**Scientist:** The target is a DUF3006 domain-containing protein from Anaerobacillus: MLDIMKAVIDRFVDGELAVLLVGEEEKEYNVPIKDLPQGAKEGSIVNVTITDGTIVALQLLLEETNAQQNRMNEKLNQLKSRKRSNFKRN

The starting nanobody, numbered sequentially like the target, is: QVQLVESGGGLVQAGGSLRLSCAASGFTFSGRLIAWYRQAPGKQRELVAAIDDRGDTGYADFVKGRFTISRGNAKNTVYLQMNSLSVEDTAVYYCATSSKGILSIDNAYWGQGTQVTVSS

In silico complex, binder last:
């Protein structure tokens, strides 16, 4: 049975490999950077197809990647607003 | 020369069925993952189903048991049986296999696609 699930590109290693965290368990898989789709970067959300512990297909999920980036930016802005409010109270 | 030719698309009413075929030439099916993708206007191509060289299958969540991928190795052909179709399934359907390595949009051999249109 082929498993199709979401992963995140966690980090690049030695300019040759990307480490993906796959599924809710965040199991690490290595993928050669040359096999990544165009536009993939750290933090990208991807759909992976896995058989026997091996990634055999991979697709960048552009809408989901953009949505995740927007949520992170919004959270960061909220944190910056809280810090400014604390300074004004003093 | 690697070629993939999709067929079997058409106009169908909601609740209906279609069977898509993907015929390959210029390469052996042996050892390859073959997949169906679809693309609706204004949307990214999305994986629908995949089948590996051992016959193991996988489906995108939106399929919800309605589609079945299969392969006929003697005919060098992959099929997609689509049942319980809805308007949201309207798209051009493509079969794909990788040129090398992991299958992705960027490294796939693509067919011309076959249009599936589901009317309500």
């Amino acid at each position: 049975m082929l498993d199709i699930m979401k992963a995140v590109i966690d980090r690049f290693v030695d300019g040759e490999l990307a480490v993906l965290l796959v599924g809710e368990e965040e199991k690490e898989y290595n993928v050669p950077i040359k096999d990544l789709p165009q536009g993939a970067k750290e933090g990208s959300i991807v759909n992976v197809t896995i058989t026997d512990g091996t990634i055999v297909a991979l697709q960048l999920l552009l809408e989901e990647t953009n949505a995740q980036q927007n949520r992170m930016n919004e959270k960061l802005n909220q944190l910056k607003s809280r810090k400014r409010s604390n300074f004004k109270r003093n | 020369q690697v070629q993939l030719v999709e067929s079997g698309g058409g106009l169908v009413q909601a609740g209906g069925s279609l069977r898509l075929s993907c015929a390959a030439s210029g390469f052996t099916f042996s050892g390859r993952l073959i997949a169906w993708y679809r693309q609706a206007p204004g949307k990214q191509r999305e994986l629908v189903a995949a089948i590996d060289d051992r016959g193991d299958t996988g489906y995108a969540d939106f399929v919800k048991g309605r589609f079945t991928i299969s392969r006929g190795n003697a005919k060098n052909t992959v099929y997609l049986q689509m049942n319980s179709l809805s308007v949201e399934d309207t798209a051009v359907y493509y079969c794909a296999t990788s040129s090398k390595g992991i299958l992705s949009i960027d490294n796939a051999y693509w067919g011309q696609g076959t249009q599936v249109t589901v009317s309500s």

All structures and binding effects here are computed predictions, not measurements.

True or false: the first trial, R54L+T57L, would boost the binder's affinity.

**Colleague:** False; predicted affinity stays about level. In the binder's CDR2 loop, Leu54 gives up arginine's hydrogen bond to target Thr51 and salt bridge to target Asp52, which suggests these are dispensable. Leu57 keeps the backbone hydrogen bond to target Leu2, though the binder's own Asp52 stops packing there. The starting design remains the template, our running best.

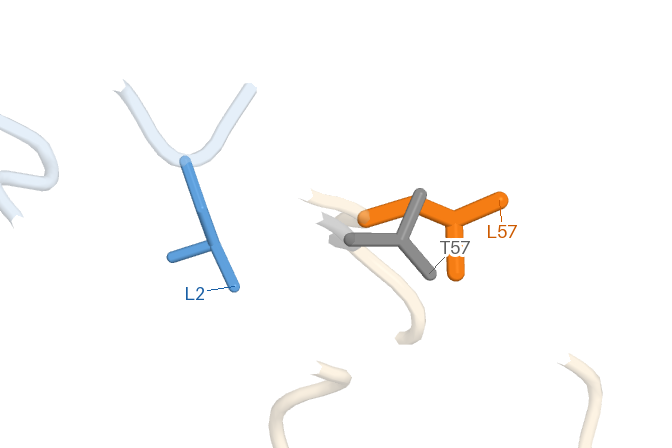
T57L beside target Leu2, with the old side chain gray, the new one orange and target residues blue. Dashes in these pictures mark polar contacts in a single prediction; the discussion ignores those that don't recur across predictions.

**Scientist:** What's the verdict on L103I?

**Colleague:** Very unfavourable, with far weaker predicted binding. Leu103 in the binder's CDR3 loop lies against target Ala57 and forms backbone hydrogen bonds with Val56 and Leu58 on the same strand. With isoleucine, no reliable binding arrangement emerges. Branching closer to the backbone may crowd this pairing.

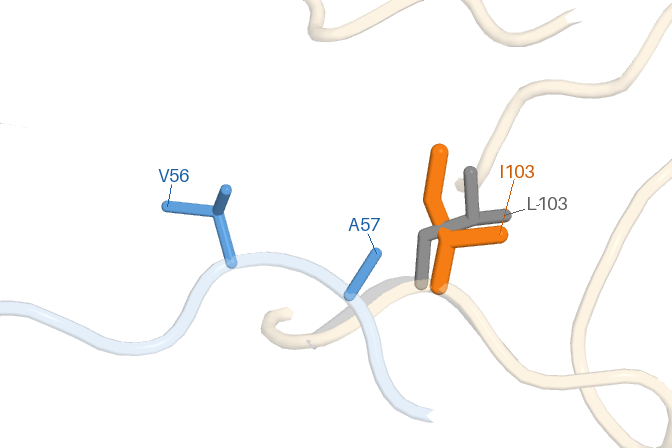
L103I with target Val56 and Ala57.

**Scientist:** Does G58F+D106Y strengthen binding?

**Colleague:** No, modelled binding gets much weaker. Binder Gly58 only grazes target Leu2 and Ile4, while binder Asp106 rests on the target's Pro37 and Gln38, hydrogen bonding to the latter's backbone. With both aromatic rings added, the binder cannot be placed confidently, and either swap could be responsible.

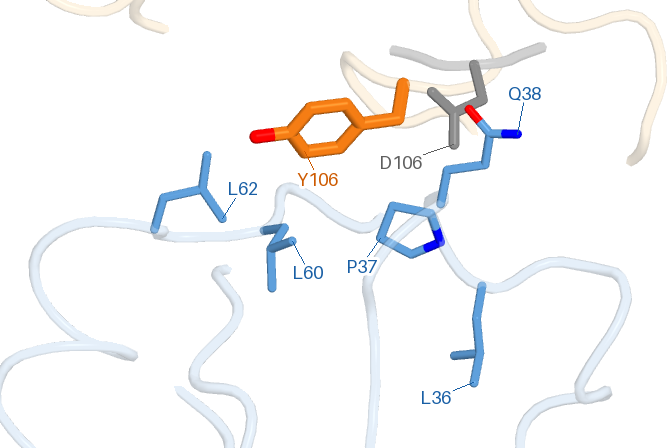
D106Y with target Leu36, Pro37, Gln38, Leu60 and Leu62.

**Scientist:** If the template acquires L33F+I51L, which direction would binding move?

**Colleague:** Downward, the prediction says. In CDR1, Phe33 keeps leucine's contact with target Val56 and also reaches Ala57. Binder position 51 just brushes target Leu2 either way. The added contact brings no net benefit, and the swaps' effects can't be separated.

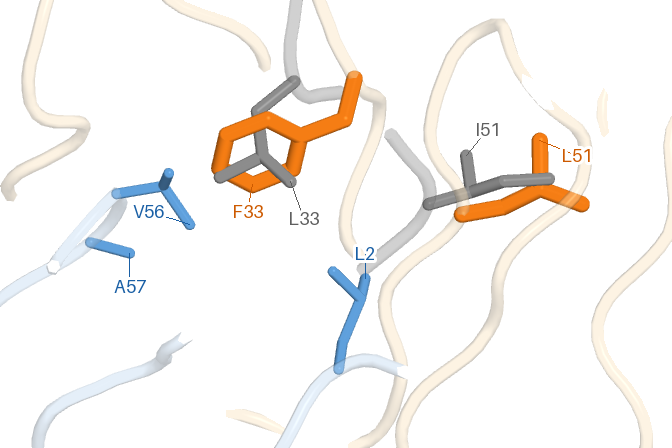
L33F+I51L with target Leu2, Val56 and Ala57.

**Scientist:** Predict the consequence of I51P for target engagement.

**Colleague:** Much weaker engagement is expected, with no dependable model of the complex. Binder Ile51 hardly meets target Leu2, so lost packing is an unlikely cause. Proline restricts the backbone and removes its amide hydrogen, which could distort the start of CDR2.

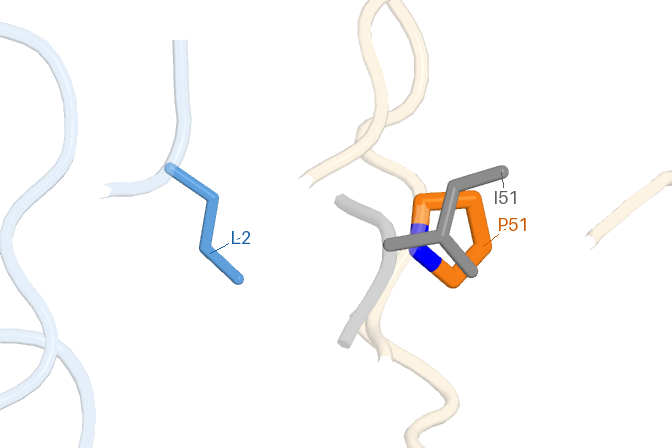
I51P beside target Leu2.

**Scientist:** Explain what I102N+L103F does to binding.

**Colleague:** It impairs predicted binding. Binder Ile102 nestles against target Asp35 and the strand from Ile55 to Leu58, whereas asparagine only skims Asp35 and Val56. Binder Phe103 keeps the contact with target Ala57 and the backbone bond to Val56, but loses the bond to Leu58. Binder Leu33 also leaves Val56. A polar residue probably suits this greasy strand poorly, though neither swap is isolated.

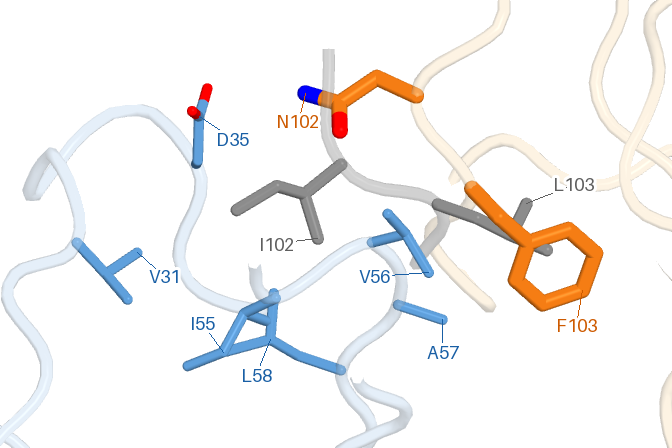
I102N+L103F with target Asp35 and the strand from Ile55 to Leu58.

**Scientist:** True or false: I105D would boost affinity.

**Colleague:** True, computed affinity goes up, and this variant becomes the template. Ile105 in CDR3 leans on target Gln59, while aspartate scarcely reaches it. The contacts don't explain the gain.

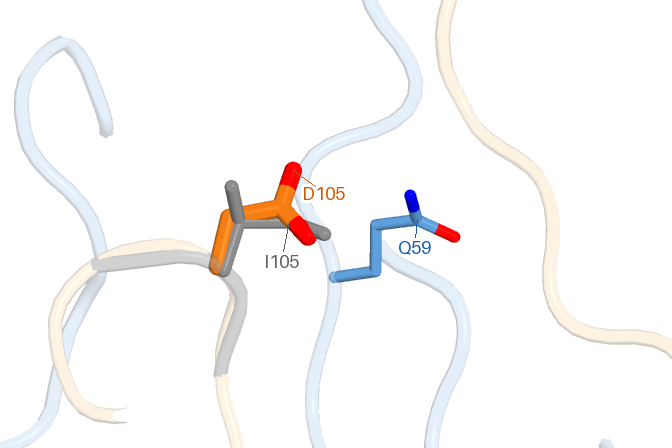
I105D beside target Gln59.

**Scientist:** What's the verdict on L33I+G58A?

**Colleague:** Unfavourable, with a large drop in predicted binding. Binder Ile33 still meets target Val56. Binder Ala58 now presses on target Asp3, where glycine merely grazed Leu2 and Ile4. Although binder Asp106 gains packing with target Gln38, binder Asp52 loses its packing with target Leu2, as does binder Asp56 with Met1 and Leu2. The added methyl may displace CDR2, but this trial alone can't establish that.

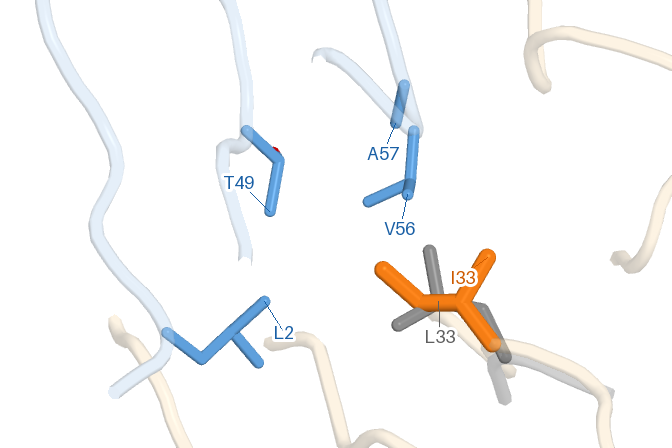
L33I with target Leu2, Thr49, Val56 and Ala57.

**Scientist:** Does T57I strengthen binding?

**Colleague:** No, modelled binding stays about the same, so the template keeps threonine. Binder Ile57 preserves the main-chain hydrogen bond to target Leu2, a bond that needs no particular side chain. Binder Asp52 loses its contact with Leu2 at no evident cost.

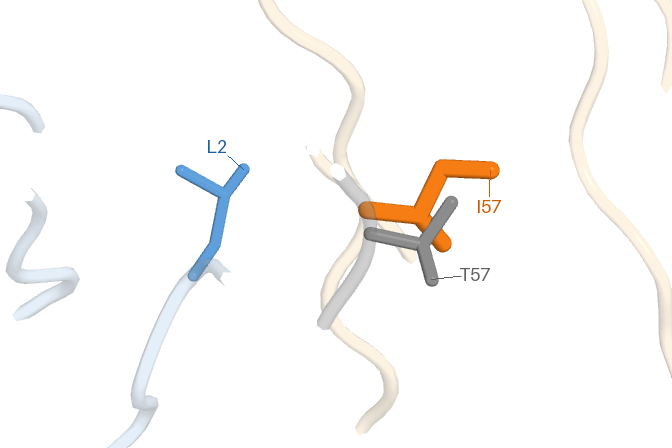
T57I beside target Leu2.

**Scientist:** Suppose the template acquires T57S+S104K. Which way would binding move?

**Colleague:** Upward, by prediction, and both swaps enter the template. Binder Ser57 retains the backbone bond to target Leu2. In CDR3, Ser104 only brushes target Asp35 and Leu58, but Lys104 lies along Asp35 and Pro37 and hydrogen bonds to the backbones of Asp35 and Leu36. Binder Asp105 also gains a hydrogen bond to target Gln59, while binder Asp106 leaves Pro37. Lysine's reach and its ability to donate hydrogen bonds plausibly help, though the swaps arrive together.

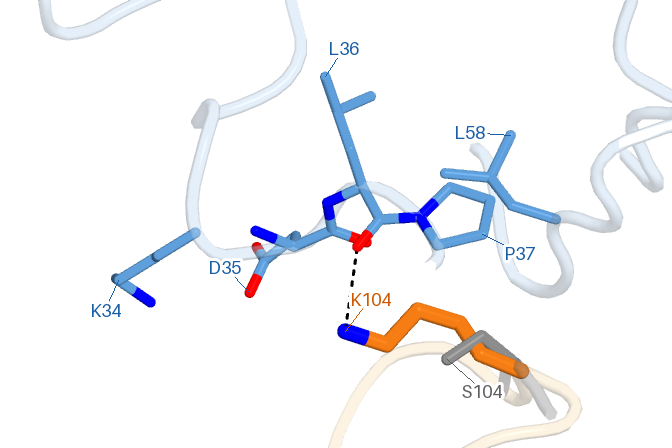
S104K with target Lys34, Asp35, Leu36, Pro37 and Leu58.

**Scientist:** Predict the consequence of D52G+L103E.

**Colleague:** Far weaker engagement is expected, and the binder finds no convincing placement. Glycine removes the side chain with which binder Asp52 meets target Leu2. Glutamate puts a charge where binder Leu103 pairs with the target's hydrophobic strand. Burying that charge could be costly, but glycine could also loosen CDR2.

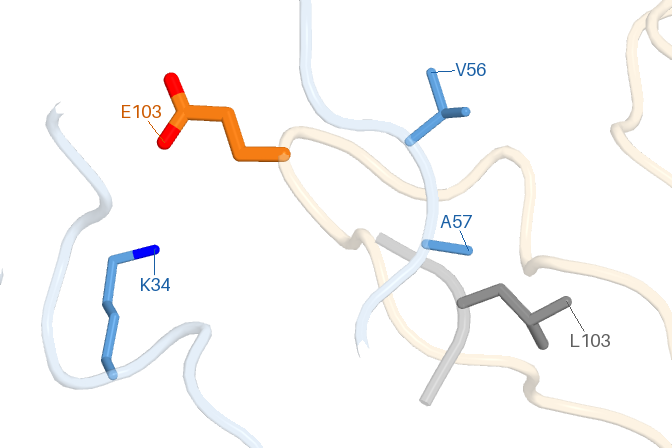
L103E laid onto the template's pose, with target Lys34, Val56 and Ala57.

**Scientist:** Explain what D105Y does to binding.

**Colleague:** It impairs computed binding. Binder Tyr105 trades aspartate's hydrogen bond to target Gln59 for packing there and a backbone bond to Leu58, and binder Asp106 regains target Pro37. However, binder Ile102 loses target Ile55, and binder Lys104 loses its bonds to target Asp35 and Leu36. Accommodating the ring seems to unsettle its CDR3 neighbours.

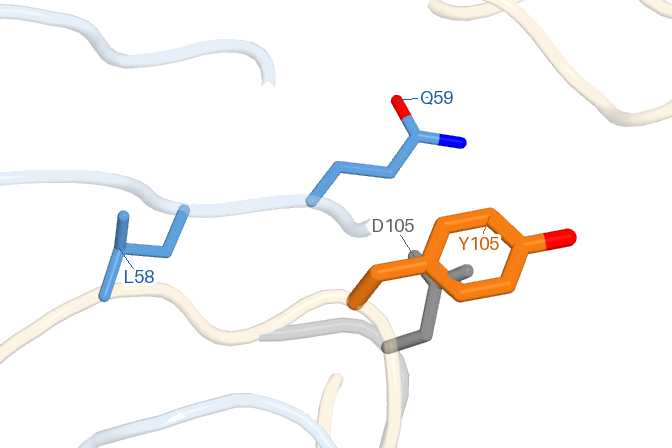
D105Y with target Leu58 and Gln59.

**Scientist:** True or false: G101R would boost affinity.

**Colleague:** True, predicted affinity rises, and Arg101 joins the template. Gly101 in CDR3 has no lasting contact with the target, whereas arginine forms a salt bridge with target Asp35. Pairing a long, positive side chain with that acidic helix residue apparently outweighs the lost hydrogen bond between binder Asp106 and the backbone of target Gln38.

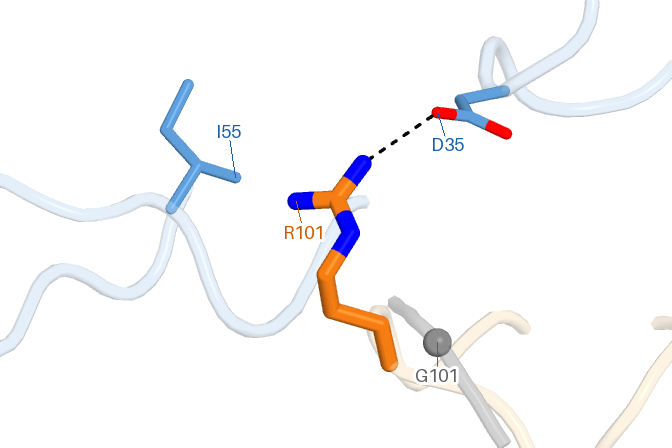
G101R with target Asp35 and Ile55.

**Scientist:** What's the verdict on L33I alone?

**Colleague:** Neutral. Predicted binding is essentially unchanged, and Leu33 stays. Either side chain covers target Val56. Binder Ala50 gains contact with target Leu2, while binder Ser57 loses its backbone bond there. This points to G58A as the likelier problem in L33I+G58A, although the template has since changed.

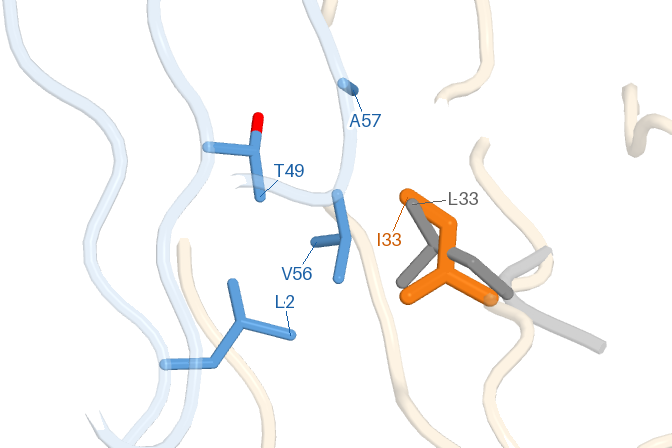
L33I with target Leu2, Thr49, Val56 and Ala57.

**Scientist:** Does D105L strengthen binding?

**Colleague:** No, computed binding stays about the same, so Asp105 remains. Leucine loses the hydrogen bond to target Gln59 but still rests against it. Neither that bond nor the negative charge seems essential, so the earlier gain may owe more to removing isoleucine than to adding aspartate.

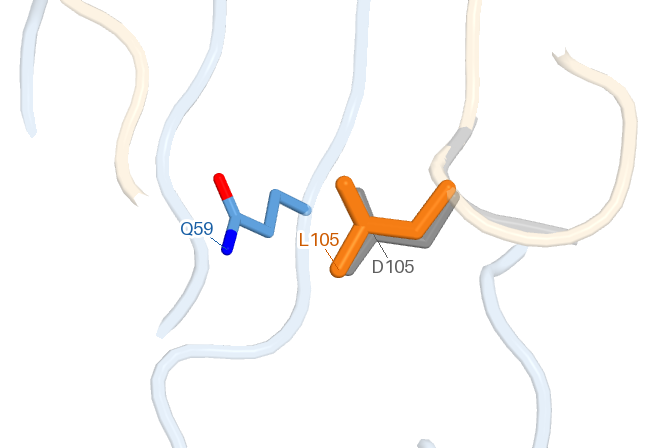
D105L beside target Gln59.

**Scientist:** If the template acquires R54G, where would binding move?

**Colleague:** Probably nowhere; the prediction stays flat, and the template is unchanged. Binder Arg54's salt bridge to target Asp52 disappears, and glycine offers no stable contact instead. As with R54L+T57L, a plausible-looking charge pair appears to contribute little.

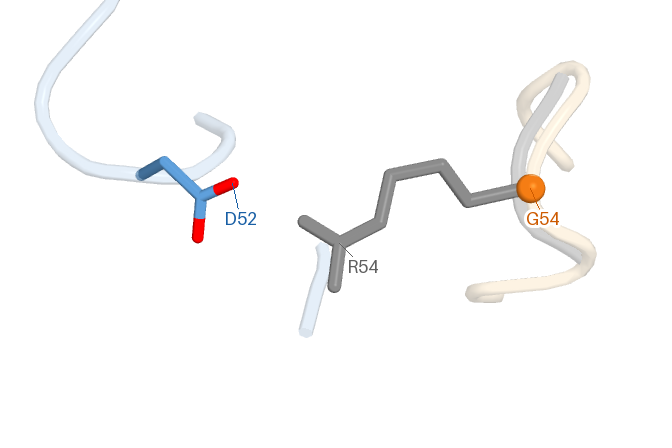
R54G beside target Asp52.

**Scientist:** Predict the consequence of L33W.

**Colleague:** Weaker engagement is expected. Binder Trp33 spans target Val56 and Ala57, where leucine meets only Val56. Meanwhile, packing is lost between binder Asp52 and target Leu2, and between binder Asp105 and target Gln59. A large ring here may push other parts of the interface apart, which would also fit L33F+I51L.

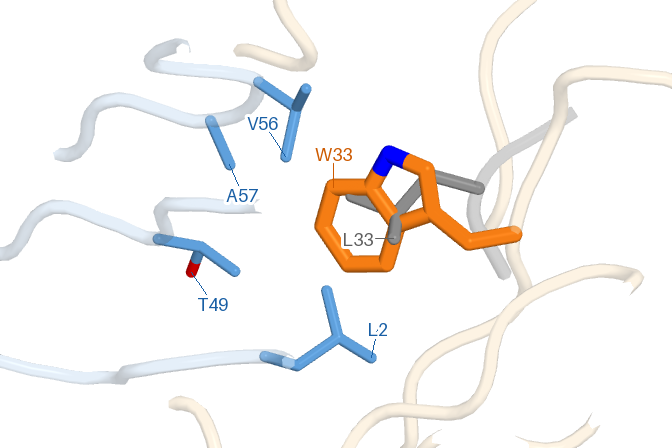
L33W with target Leu2, Thr49, Val56 and Ala57.

**Scientist:** Explain what D56V+G58M does to binding.

**Colleague:** It severely impairs modelled binding, leaving no trustworthy arrangement of the complex. Binder Asp56 sits against target Met1 and hydrogen bonds to its backbone, which valine's side chain cannot do. Methionine adds bulk where binder Gly58 lies near target Leu2 and Ile4. Crowding would fit every replacement of Gly58, but each comes with another swap.

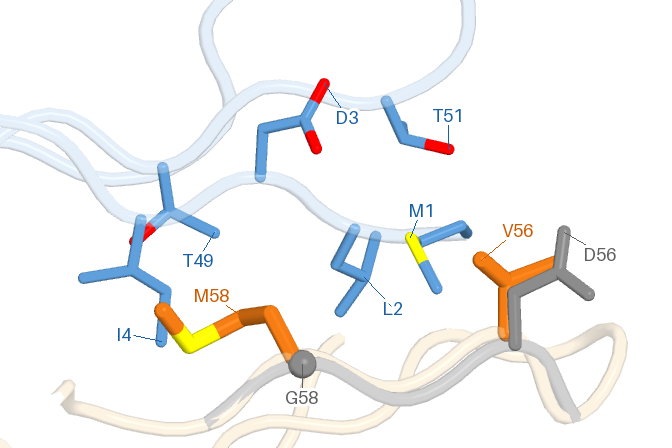
D56V+G58M laid onto the template's pose, with target Met1 to Ile4, Thr49 and Thr51.

**Scientist:** True or false: S57T would boost affinity.

**Colleague:** False; predicted affinity stays level, and the template keeps Ser57. Threonine makes the same backbone bond to target Leu2. Since reverting costs nothing evident, S104K probably supplies the gain in T57S+S104K.

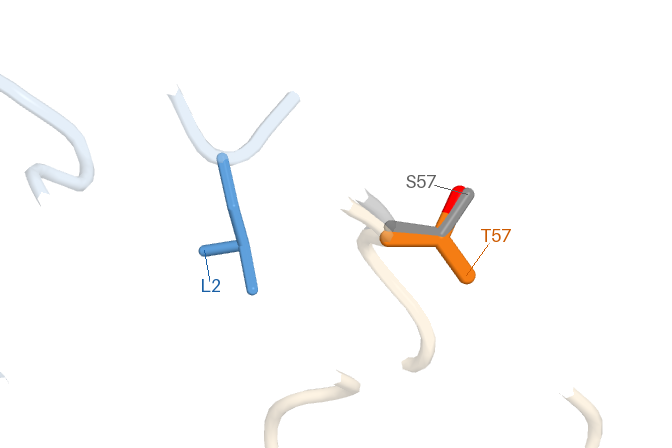
S57T beside target Leu2.

**Scientist:** Which design ranks best overall?

**Colleague:** The one carrying T57S+G101R+S104K+I105D. Its predicted binding is far better than the starting design's, and its interface is modelled with confidence. Its sequence is: QVQLVESGGGLVQAGGSLRLSCAASGFTFSGRLIAWYRQAPGKQRELVAAIDDRGDSGYADFVKGRFTISRGNAKNTVYLQMNSLSVEDTAVYYCATSSKRILKDDNAYWGQGTQVTVSS

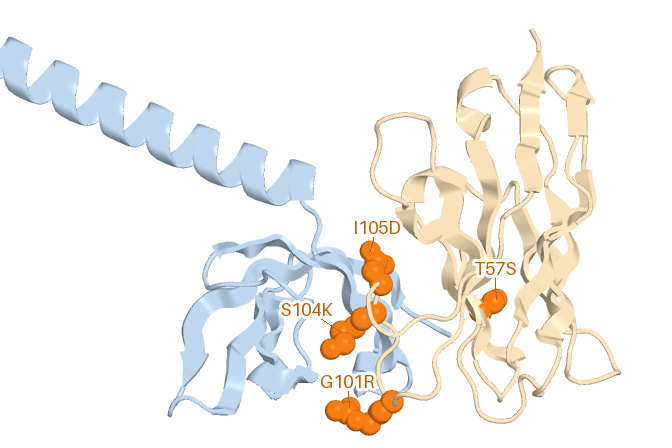
The whole final complex, with the target pale blue, the binder pale orange and side chains that differ from the start as orange spheres.

**Scientist:** What does this target want from a binder?

**Colleague:** The predictions favour a CDR3 that follows the target strand from Ile55 to Leu58, with Ile102 supplying hydrophobic packing and Leu103 pairing backbone to backbone. Flanking them, they favour long, positive side chains: Arg101 for the charge of target Asp35, and Lys104 for the target backbone at Asp35 and Leu36. Binder position 105, beside target Gln59, accepts aspartate or leucine, while isoleucine and tyrosine fare worse than aspartate.

Elsewhere, they favour a medium aliphatic residue at binder position 33, against target Val56, and a CDR2 close to target Met1 and Leu2. Binder positions 54 and 57 tolerate change, while Asp52 and Asp56 are never varied alone. Framework residues Gln44, Arg45 and Leu47 also contact the target, but their preferences are untested.

The predictions argue against aromatic rings at binder position 33, proline at 51 and isoleucine at 103. With less certainty, because the swaps come in pairs, they also discourage polar residues at 102 or 103 and anything larger than glycine at 58.